The target is a DNA repair protein from Sordariomycetes, possibly a single domain of it: MTSTTPLEDAIRAKVMAAFNPQTLEIYNDSHLHSHHKAMQGSTSRETHFRLVITSDVFQSKMQPTRHRMVYALLRDEMAREGGIHALQLKTLTPEEEERQMLKKQKAAEAAEAEAQKTEETLPPQSTT

The starting nanobody, numbered sequentially along its chain, is: EVQLVESGGGLVQAGGSLRLSCVASGIIFKDNFMAWYRQPPGNERDWVATIRGRFINLADSVKGRFTVSRDNAKNTLYLQMNSLEPEDTATYYCWDDQGDIWGQGTLVTVSS

In silico complex, binder last:
């Protein structure tokens, strides 16, 4: 069976094998960029990716080092014709991911509390 | 000997813009890894951006406001900072992987 997303499949396989990630999200944004001149003569629908990778392998490493690890892993996919043209990375340790999730949860709770407070102090909204 | 010199820092009001420069000597600009970091007063250094060739990554806190570019002919890395906020107040450093070195930093102060 031939995959319709061979580059994404390759990225997933390599990242899973090398980094054993707790979280791996792969977003193909190529459809947002298909009119660019850099895509001239390309038939690939897999050129612009965003990766979110949470893994213990990033522990105690600075962000540029984490990015180098991903670029080294995906060197062939980044270099080949019709391959990855743009790659955005978000590289986290499990601890950093947990901290970000907690921060987002607190922000969401604060926003909901503020919205509820405003609704309680205002008269019913007009339907006009 | 590899050296990095940051410049362009200063005092700016919130909502303003600044462009920082990092001039490198002793290296050949091409596909080398470079980064911008910042150290807010009394805090640790925070990563801001990484650049390698055409591939750029930005911290979430600055996406949409900051951009990174390089001029290989001038051996210069730039950080364009727009829509500045008081929280952006920090000493900004550039870093080069090739020499594993930092510049001396340039202070950016954003007043409200």
């Amino acid at each position: 069976m031939t995959s319709t997303t061979p580059l994404e499949d390759a990225i997933r396989a390599k990242v899973m094998a090398a980094f054993n990630p707790q979280t791996l999200e792969i977003y193909n944004d190529s459809h947002l960029h298909s009119h660019h001149k850099a895509m001239q003569g390309s038939t690939s629908r897999e050129t612009h990716f965003r990766l979110v990778i949470t893994s213990d392998v990033f522990q105690s490493k600075m962000q540029p080092t984490r990015h180098r690890m991903v670029y080294a892993l995906l060197r062939d996919e980044m270099a080949r014709e019709g391959g990855i043209h743009a790659l955005q990375l978000k590289t986290l340790t499990p601890e950093e991911e947990e901290r970000q999730m907690l921060k987002k949860q607190k922000a969401a709770e604060a926003a909901e509390a503020e919205a509820q407070k405003t609704e309680e102090t205002l008269p019913p909204q007009s339907t006009t | 000997e590899v050296q990095l010199v940051e410049s362009g820092g200063g005092l700016v009001q919130a909502g303003g813009s600044l462009r920082l420069s990092c001039v490198a000597s002793g290296i050949i600009f091409k596909d080398n890894f470079m980064a911008w970091y910042r150290q807010p007063p009394g805090n640790e250094r925070d990563w801001v951006a990484t650049i390698r060739g055409r591939f750029i990554n930005l911290a979430d806190s600055v996406k949409g406001r900051f951009t990174v570019s390089r001029d290989n002919a001038k051996n210069t890395l730039y950080l364009q900072m727009n829509s500045l906020e008081p929280e952006d107040t920090a000493t900004y450093y550039c870093w080069d992987d090739q020499g594993d070195i930092w510049g001396q930093g340039t202070l950016v102060t954003v007043s409200s």

All structures and binding outcomes described here are computed predictions rather than measurements.

The first design is T50N/F55Y/D97N. In the binder's CDR2, Thr50 rests against target Pro64 and hydrogen-bonds to His67, while Phe55 contacts target Tyr71, Met78 and Leu87. In CDR3, Asp97 forms a salt bridge with target Arg68. Together, the mutations are predicted to hurt binding severely. The variant cannot be placed reliably, and the loss cannot be assigned to any one mutation.

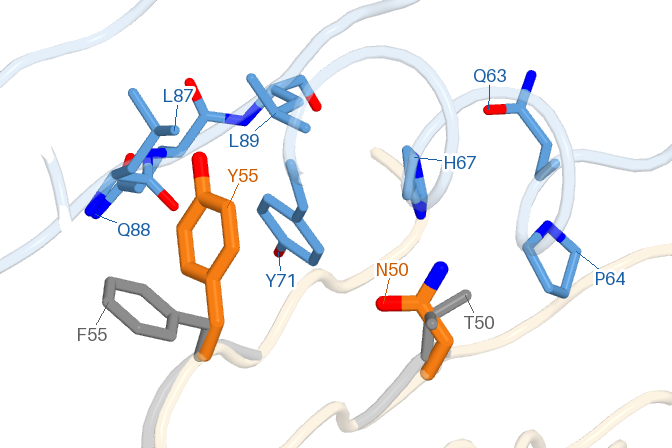
F55Y/T50N laid onto the earlier pose, with old side chains in gray, new ones in orange, and target residues, including Pro64, His67, Tyr71 and Leu87, in blue. Each close-up shows one of several predicted models, with close polar atoms joined by dashes; a bond that most other predictions lack is treated as absent in the text.

R54G removes a CDR2 arginine that hydrogen-bonds to the backbone of target His85. The modelled binding is probably looser than that of the running best, still the starting nanobody. Glycine makes no persistent contact, so the missing bond is a likely cause, perhaps alongside greater loop flexibility.

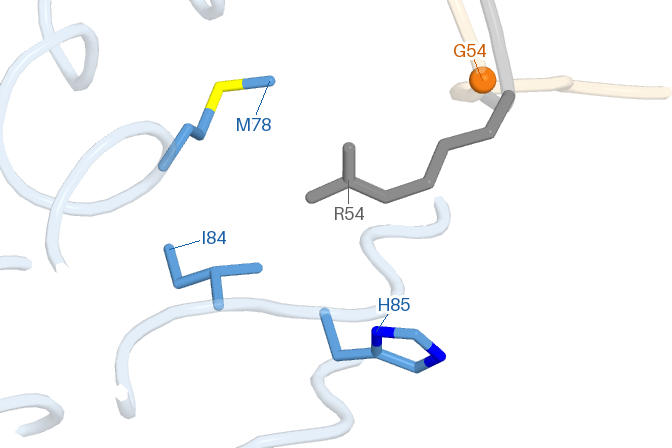
R54G beside target Met78, Ile84 and His85.

F33W/F55V alters Phe33 in CDR1, which lies against target His67, Arg68 and Tyr71, and binder Phe55, which touches target Tyr71, Met78 and Leu87. With both installed, the nanobody is expected to be an inferior binder. The tryptophan keeps the same partners, but the valine reaches only Tyr71, and binder Asn57 loses its hydrogen bond to that residue. These losses point toward position 55, although neither mutation is tested alone.

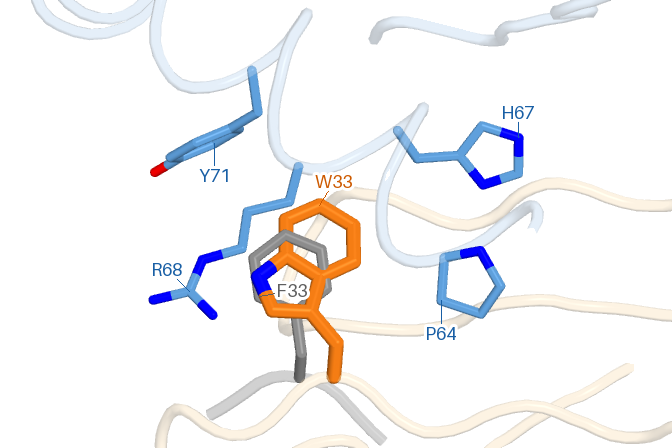
F33W beside target Pro64, His67, Arg68 and Tyr71.

R52Y replaces a CDR2 arginine that only grazes target Tyr71. Against this target, the variant is predicted to bind about as well as the running best. The new ring settles against Tyr71, apparently without a net benefit, and the mutation is not carried forward.

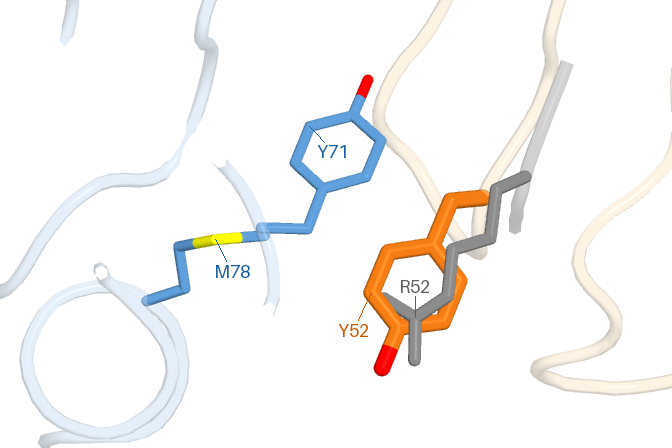
R52Y beside target Tyr71 and Met78.

R52Q substitutes glutamine for the same arginine at the edge of target Tyr71. In this variant, the binder's computed hold is weaker. The glutamine meets Tyr71 and binder Arg54 gains packing against target His85, but binder Thr50 loses target Pro64. A small shift across the interface may cost more than the new contacts return.

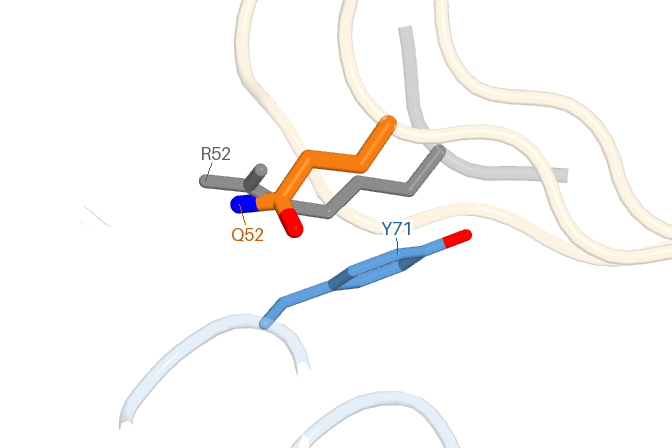
R52Q beside target Tyr71.

Consider next D97W, which exchanges the binder's salt-bridge partner for target Arg68 for a tryptophan. It is predicted to harm binding greatly. No dependable arrangement of the complex emerges. Plausibly, the bulky indole gives up the charge pair without finding a compensating fit.

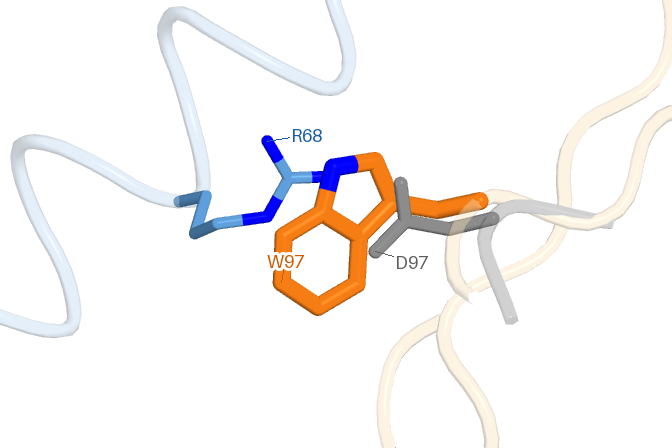
D97W laid onto the earlier pose, beside target Arg68.

R54P places proline where the binder's arginine bonds to the backbone of target His85. The prediction is for probably looser binding than the running best. Like glycine, proline has no lasting contact with the target. Since a flexible and a rigid replacement both fall short, the lost arginine interaction is the simplest explanation.

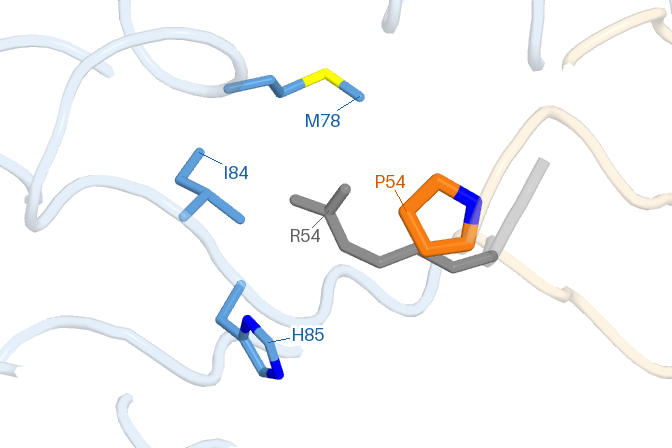
R54P beside target Met78, Ile84 and His85.

D97Y again replaces the aspartate paired with target Arg68. With tyrosine installed, the nanobody is expected to be a roughly equivalent binder, and the running best stands. The pose is different: the ring lies against target Arg68 and Tyr71, and the residue's backbone hydrogen-bonds to Arg68. These contacts may offset the lost salt bridge, so a negative charge here does not appear indispensable.

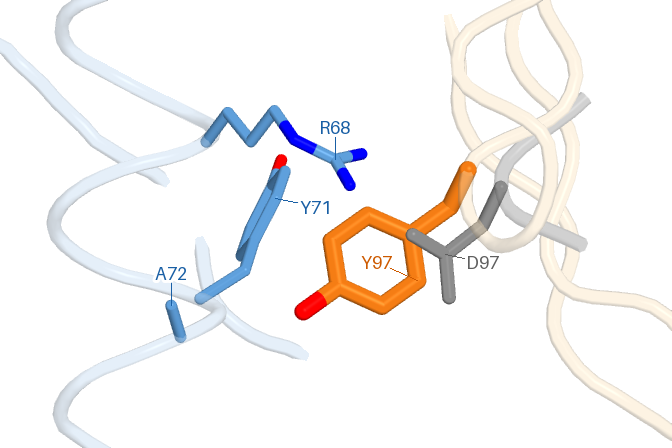
D97Y with the old binder laid onto the new pose, beside target Arg68, Tyr71 and Ala72.

R52W/F55N changes binder Arg52, which brushes target Tyr71, and binder Phe55, which covers target Tyr71, Met78 and Leu87. In this variant, the predicted hold on the target is stronger, and it becomes the running best. Binder Trp52 lies against target Tyr71 and Met78, while Asn55 keeps the Tyr71 contact and hydrogen-bonds to the backbone of target Leu87. Binder Arg54 adds packing and a hydrogen bond with target His85, and binder Asn57 gains a bond to target His67. The tryptophan may take over the phenylalanine's hydrophobic role, leaving position 55 free to engage exposed backbone, but their contributions cannot be separated.

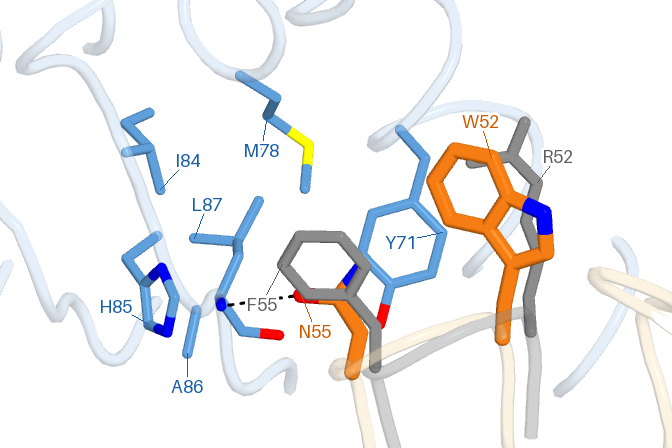
R52W/F55N beside target Tyr71, Met78, His85 and Leu87.

N55S shortens the new asparagine, which touches target Tyr71 and bonds to the Leu87 backbone. Toward the target, this variant is modelled as a far worse binder than the running best. Serine keeps only the Tyr71 contact, and the bonds from binder Arg54 to the target's His85 backbone and from binder Asn57 to target His67 also disappear. Serine is probably too short to reach Leu87, whose bond may steady the surrounding loop.

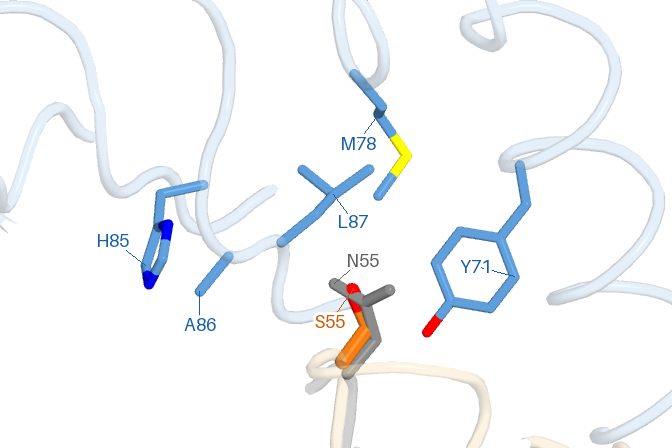
N55S beside target Tyr71, His85 and Leu87.

We turn to F33L, at a phenylalanine that in the running best contacts target Pro64, His67, Arg68 and Tyr71. The mutation is predicted to help binding, and it is carried forward with R52W/F55N. Leucine retains all of these partners except His67. The contacts alone do not explain the gain, though a smaller, more adaptable hydrophobic side chain may sit more comfortably on this helix.

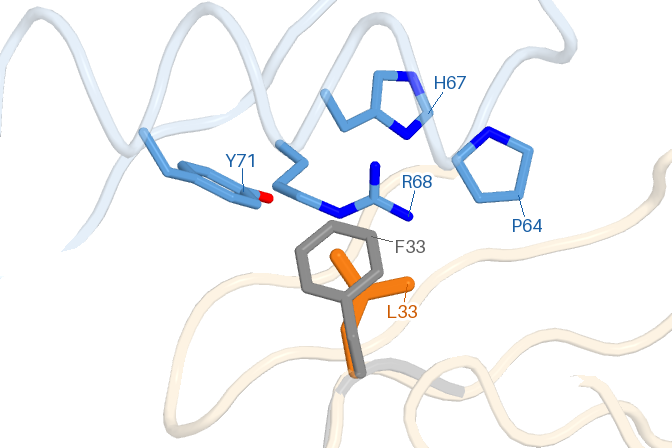
F33L beside target Pro64, His67, Arg68 and Tyr71.

N55S/I56Y/N57F rewrites a stretch of CDR2. Binder Asn55 engages target Tyr71 and the Leu87 backbone, and binder Ile56 skims target Gln88. Binder Asn57 lies against target His67 and Leu89, hydrogen-bonding to His67, Tyr71 and the Leu89 backbone. Computed binding is probably far looser than in the running best. The complex has no well-defined geometry. N55S is already unfavorable alone, and a phenylalanine side chain cannot supply the hydrogen bonds of Asn57, which may compound the loss.

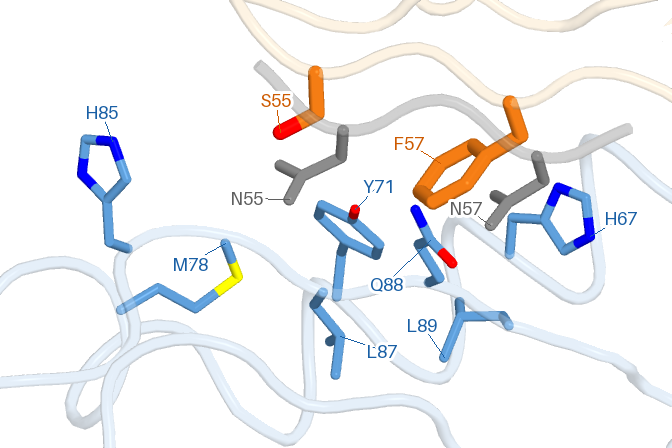
N55S/N57F beside target His67, Tyr71, Leu87 and Leu89.

F29V/D97E/G99S lengthens the acid paired with target Arg68 and changes Phe29 in CDR1 and Gly99 in CDR3, neither of which touches the target consistently. With these installed, the nanobody is expected to be a superior binder, and it becomes the running best. Binder Glu97 keeps the salt bridge and also lies along Arg68, while Val29 and Ser99 remain out of steady contact. Binder Leu33 loses target Pro64, and framework Tyr37 loses target Met62. Glutamate's extra reach is a plausible reason for the gain, but indirect effects of the other mutations cannot be excluded.

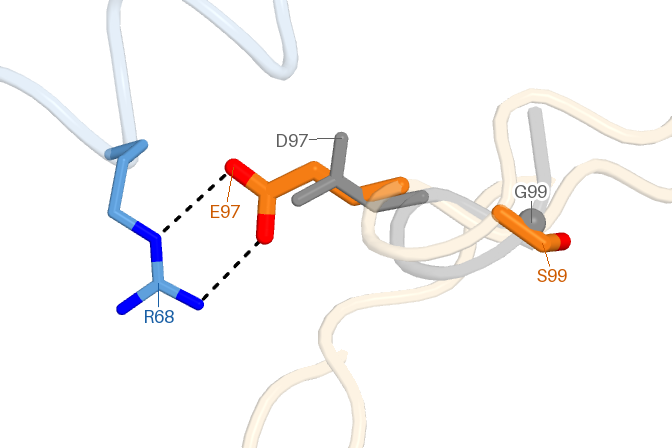
D97E/G99S beside target Arg68.

T50P/N55V replaces binder Thr50, which contacts target Pro64 and bonds to His67, and binder Asn55, which contacts target Tyr71 and bonds to the Leu87 backbone. Against the target, the variant is predicted to be a much worse binder than the running best. Its placement is uncertain. Neither new side chain can form hydrogen bonds, and proline may also distort the binder's strand.

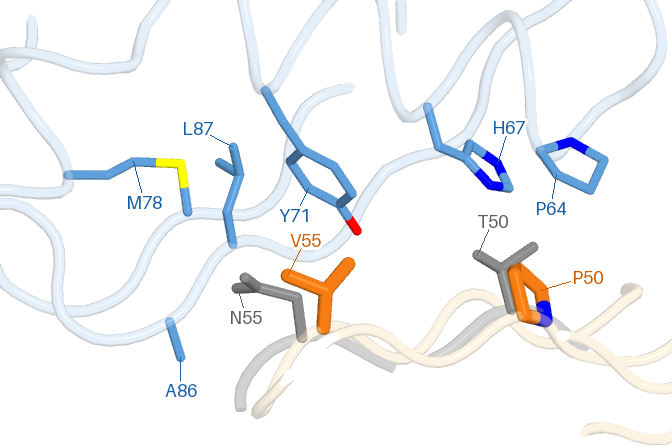
T50P/N55V laid onto the earlier pose, beside target Pro64, His67, Tyr71 and Leu87.

L33V/A35F/R54Y alters binder Leu33, on target Arg68 and Tyr71; binder Ala35, in marginal contact with target Pro64; and binder Arg54, which lies against and hydrogen-bonds to target His85. In this variant, the modelled hold is far weaker. No trustworthy pose is available to show why. Loss of the arginine would fit the earlier results at position 54, and a phenyl ring at position 35 may crowd Pro64.

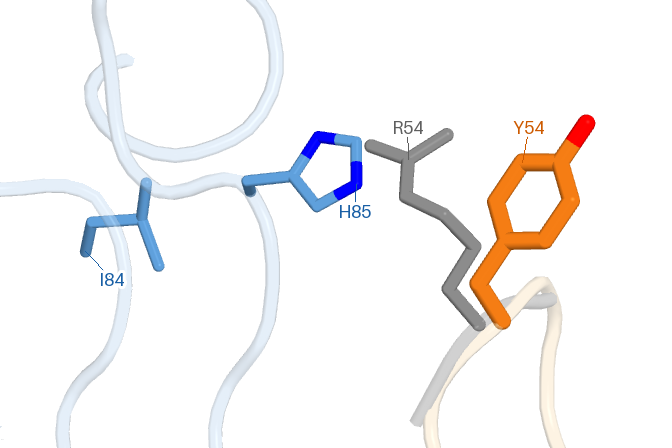
R54Y laid onto the earlier pose, beside target Ile84 and His85.

Consider L33Y/W52I, in which the outgoing leucine contacts target Arg68 and Tyr71 and the outgoing tryptophan contacts target Tyr71 and Met78. The pair is predicted to hurt binding severely. Binder Tyr33 meets target Pro64, His67 and Arg68 and bonds to the backbones of Pro64 and Arg68, but leaves Tyr71. Binder Ile52 reaches only target Tyr71. Binder Tyr37 regains target Met62, while binder Asn57 loses its bond to target His67. Reduced coverage of Tyr71 and Met78 may outweigh the added polar contacts.

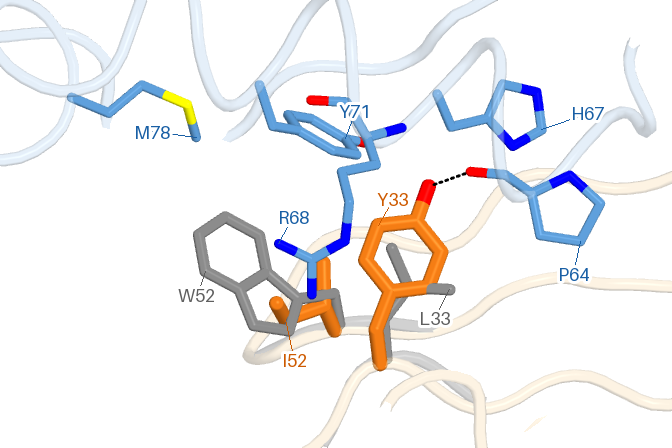
L33Y/W52I beside target Pro64, His67, Arg68, Tyr71 and Met78.

L33Y/T50A replaces the same leucine, on target Arg68 and Tyr71, together with the threonine that engages target Pro64 and His67. Predicted binding is probably much looser than in the running best. Binder Tyr33 contacts target Pro64, His67, Arg68 and Tyr71 and bonds to His67, but Ala50 makes no stable contact. Binder Tyr37 and Trp47 both lose target Pro64, and binder Trp52 loses target Met78. Binder Asp60 gains packing against target Lys90, while binder Lys63 approaches the like-charged target Arg50. The interface seems to shift unfavorably, and Tyr33, shared with the preceding design, is a possible but unproven cause.

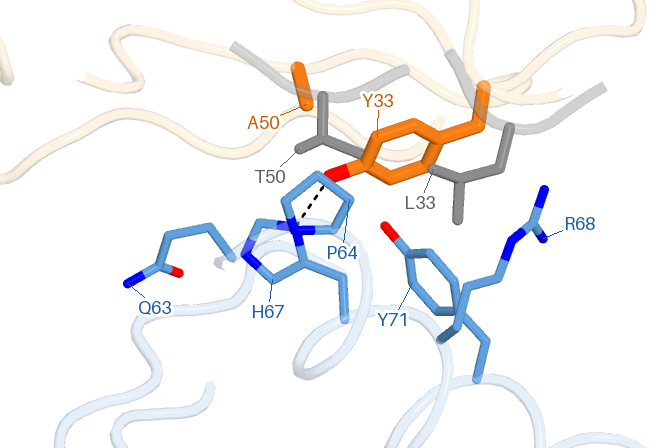
L33Y/T50A beside target Pro64, His67, Arg68 and Tyr71.

L33K/I56V changes the leucine lying on target Arg68 and Tyr71 and the isoleucine that scarcely reaches target Gln88. With both installed, the nanobody is expected to be a markedly inferior binder. It finds no reliable orientation on the target. The lysine is the likelier cause, since it would bring a positive charge into a packed site next to Arg68.

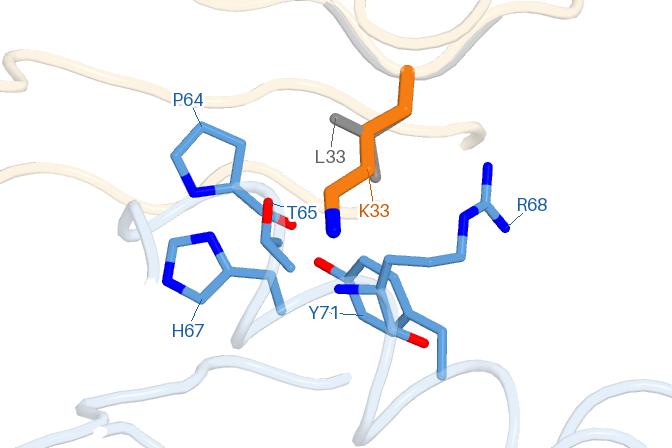
L33K laid onto the earlier pose, beside target Pro64, His67, Arg68 and Tyr71.

L33F returns the original phenylalanine to the position where leucine contacts target Arg68 and Tyr71. In this variant, the computed hold on the target is weaker. The ring keeps both partners and adds target Pro64, but binder Asn57 loses its bond to target His67. That bond coexists with Phe33 in the R52W/F55N design, so its loss may be only part of the explanation. The predicted preference for leucine nevertheless holds in both backgrounds.

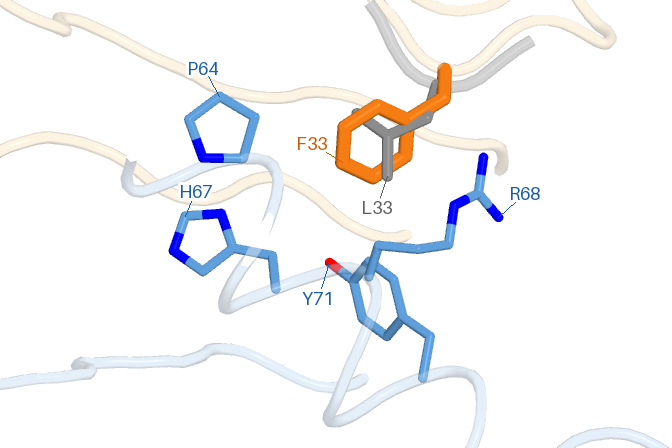
L33F beside target Pro64, His67, Arg68 and Tyr71.

The best design overall carries F29V/F33L/R52W/F55N/D97E/G99S. It is predicted to bind far better than the starting nanobody, and its interface is modelled with confidence. Its sequence is: EVQLVESGGGLVQAGGSLRLSCVASGIIVKDNLMAWYRQPPGNERDWVATIWGRNINLADSVKGRFTVSRDNAKNTLYLQMNSLEPEDTATYYCWDEQSDIWGQGTLVTVSS

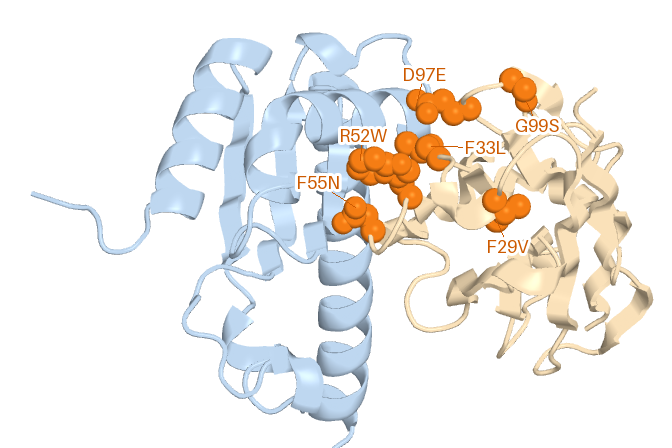
The whole final complex, with the target in pale blue, the binder in pale orange and the side chains that differ from the start as orange spheres.

Taken together, the predictions favor a binder that covers the target helix bearing Pro64, His67, Arg68 and Tyr71 while hydrogen-bonding to the target backbone between His85 and Leu89. CDR2 carries much of this interface. The favored arrangement has a large aromatic residue, Trp52, on target Tyr71 and Met78, and polar side chains of suitable reach around it: Arg54 for target His85, Asn55 for the Leu87 backbone, Asn57 for His67, Tyr71 and the Leu89 backbone, and Thr50 for His67. Outside that loop, the predictions favor a medium-sized aliphatic leucine at binder position 33 and a partner for target Arg68 at position 97, which is glutamate in the best design. The binder's Tyr37, Trp47 and Trp95 surround target Pro64, and its Asp60 pairs with target Lys90, although none of these is varied.

The predictions disfavor removing binder Arg54, shortening Asn55 to serine, and placing glutamine at position 52, phenylalanine at 33 or tryptophan at 97. Designs that replace Thr50 or Asn57, or put other aromatic residues, valine or lysine at position 33, also fare poorly, though these mutations are seen only in combination. An added local contact is no guarantee of better predicted binding, particularly when the hydrogen bonds and packing of CDR2 are disturbed in exchange.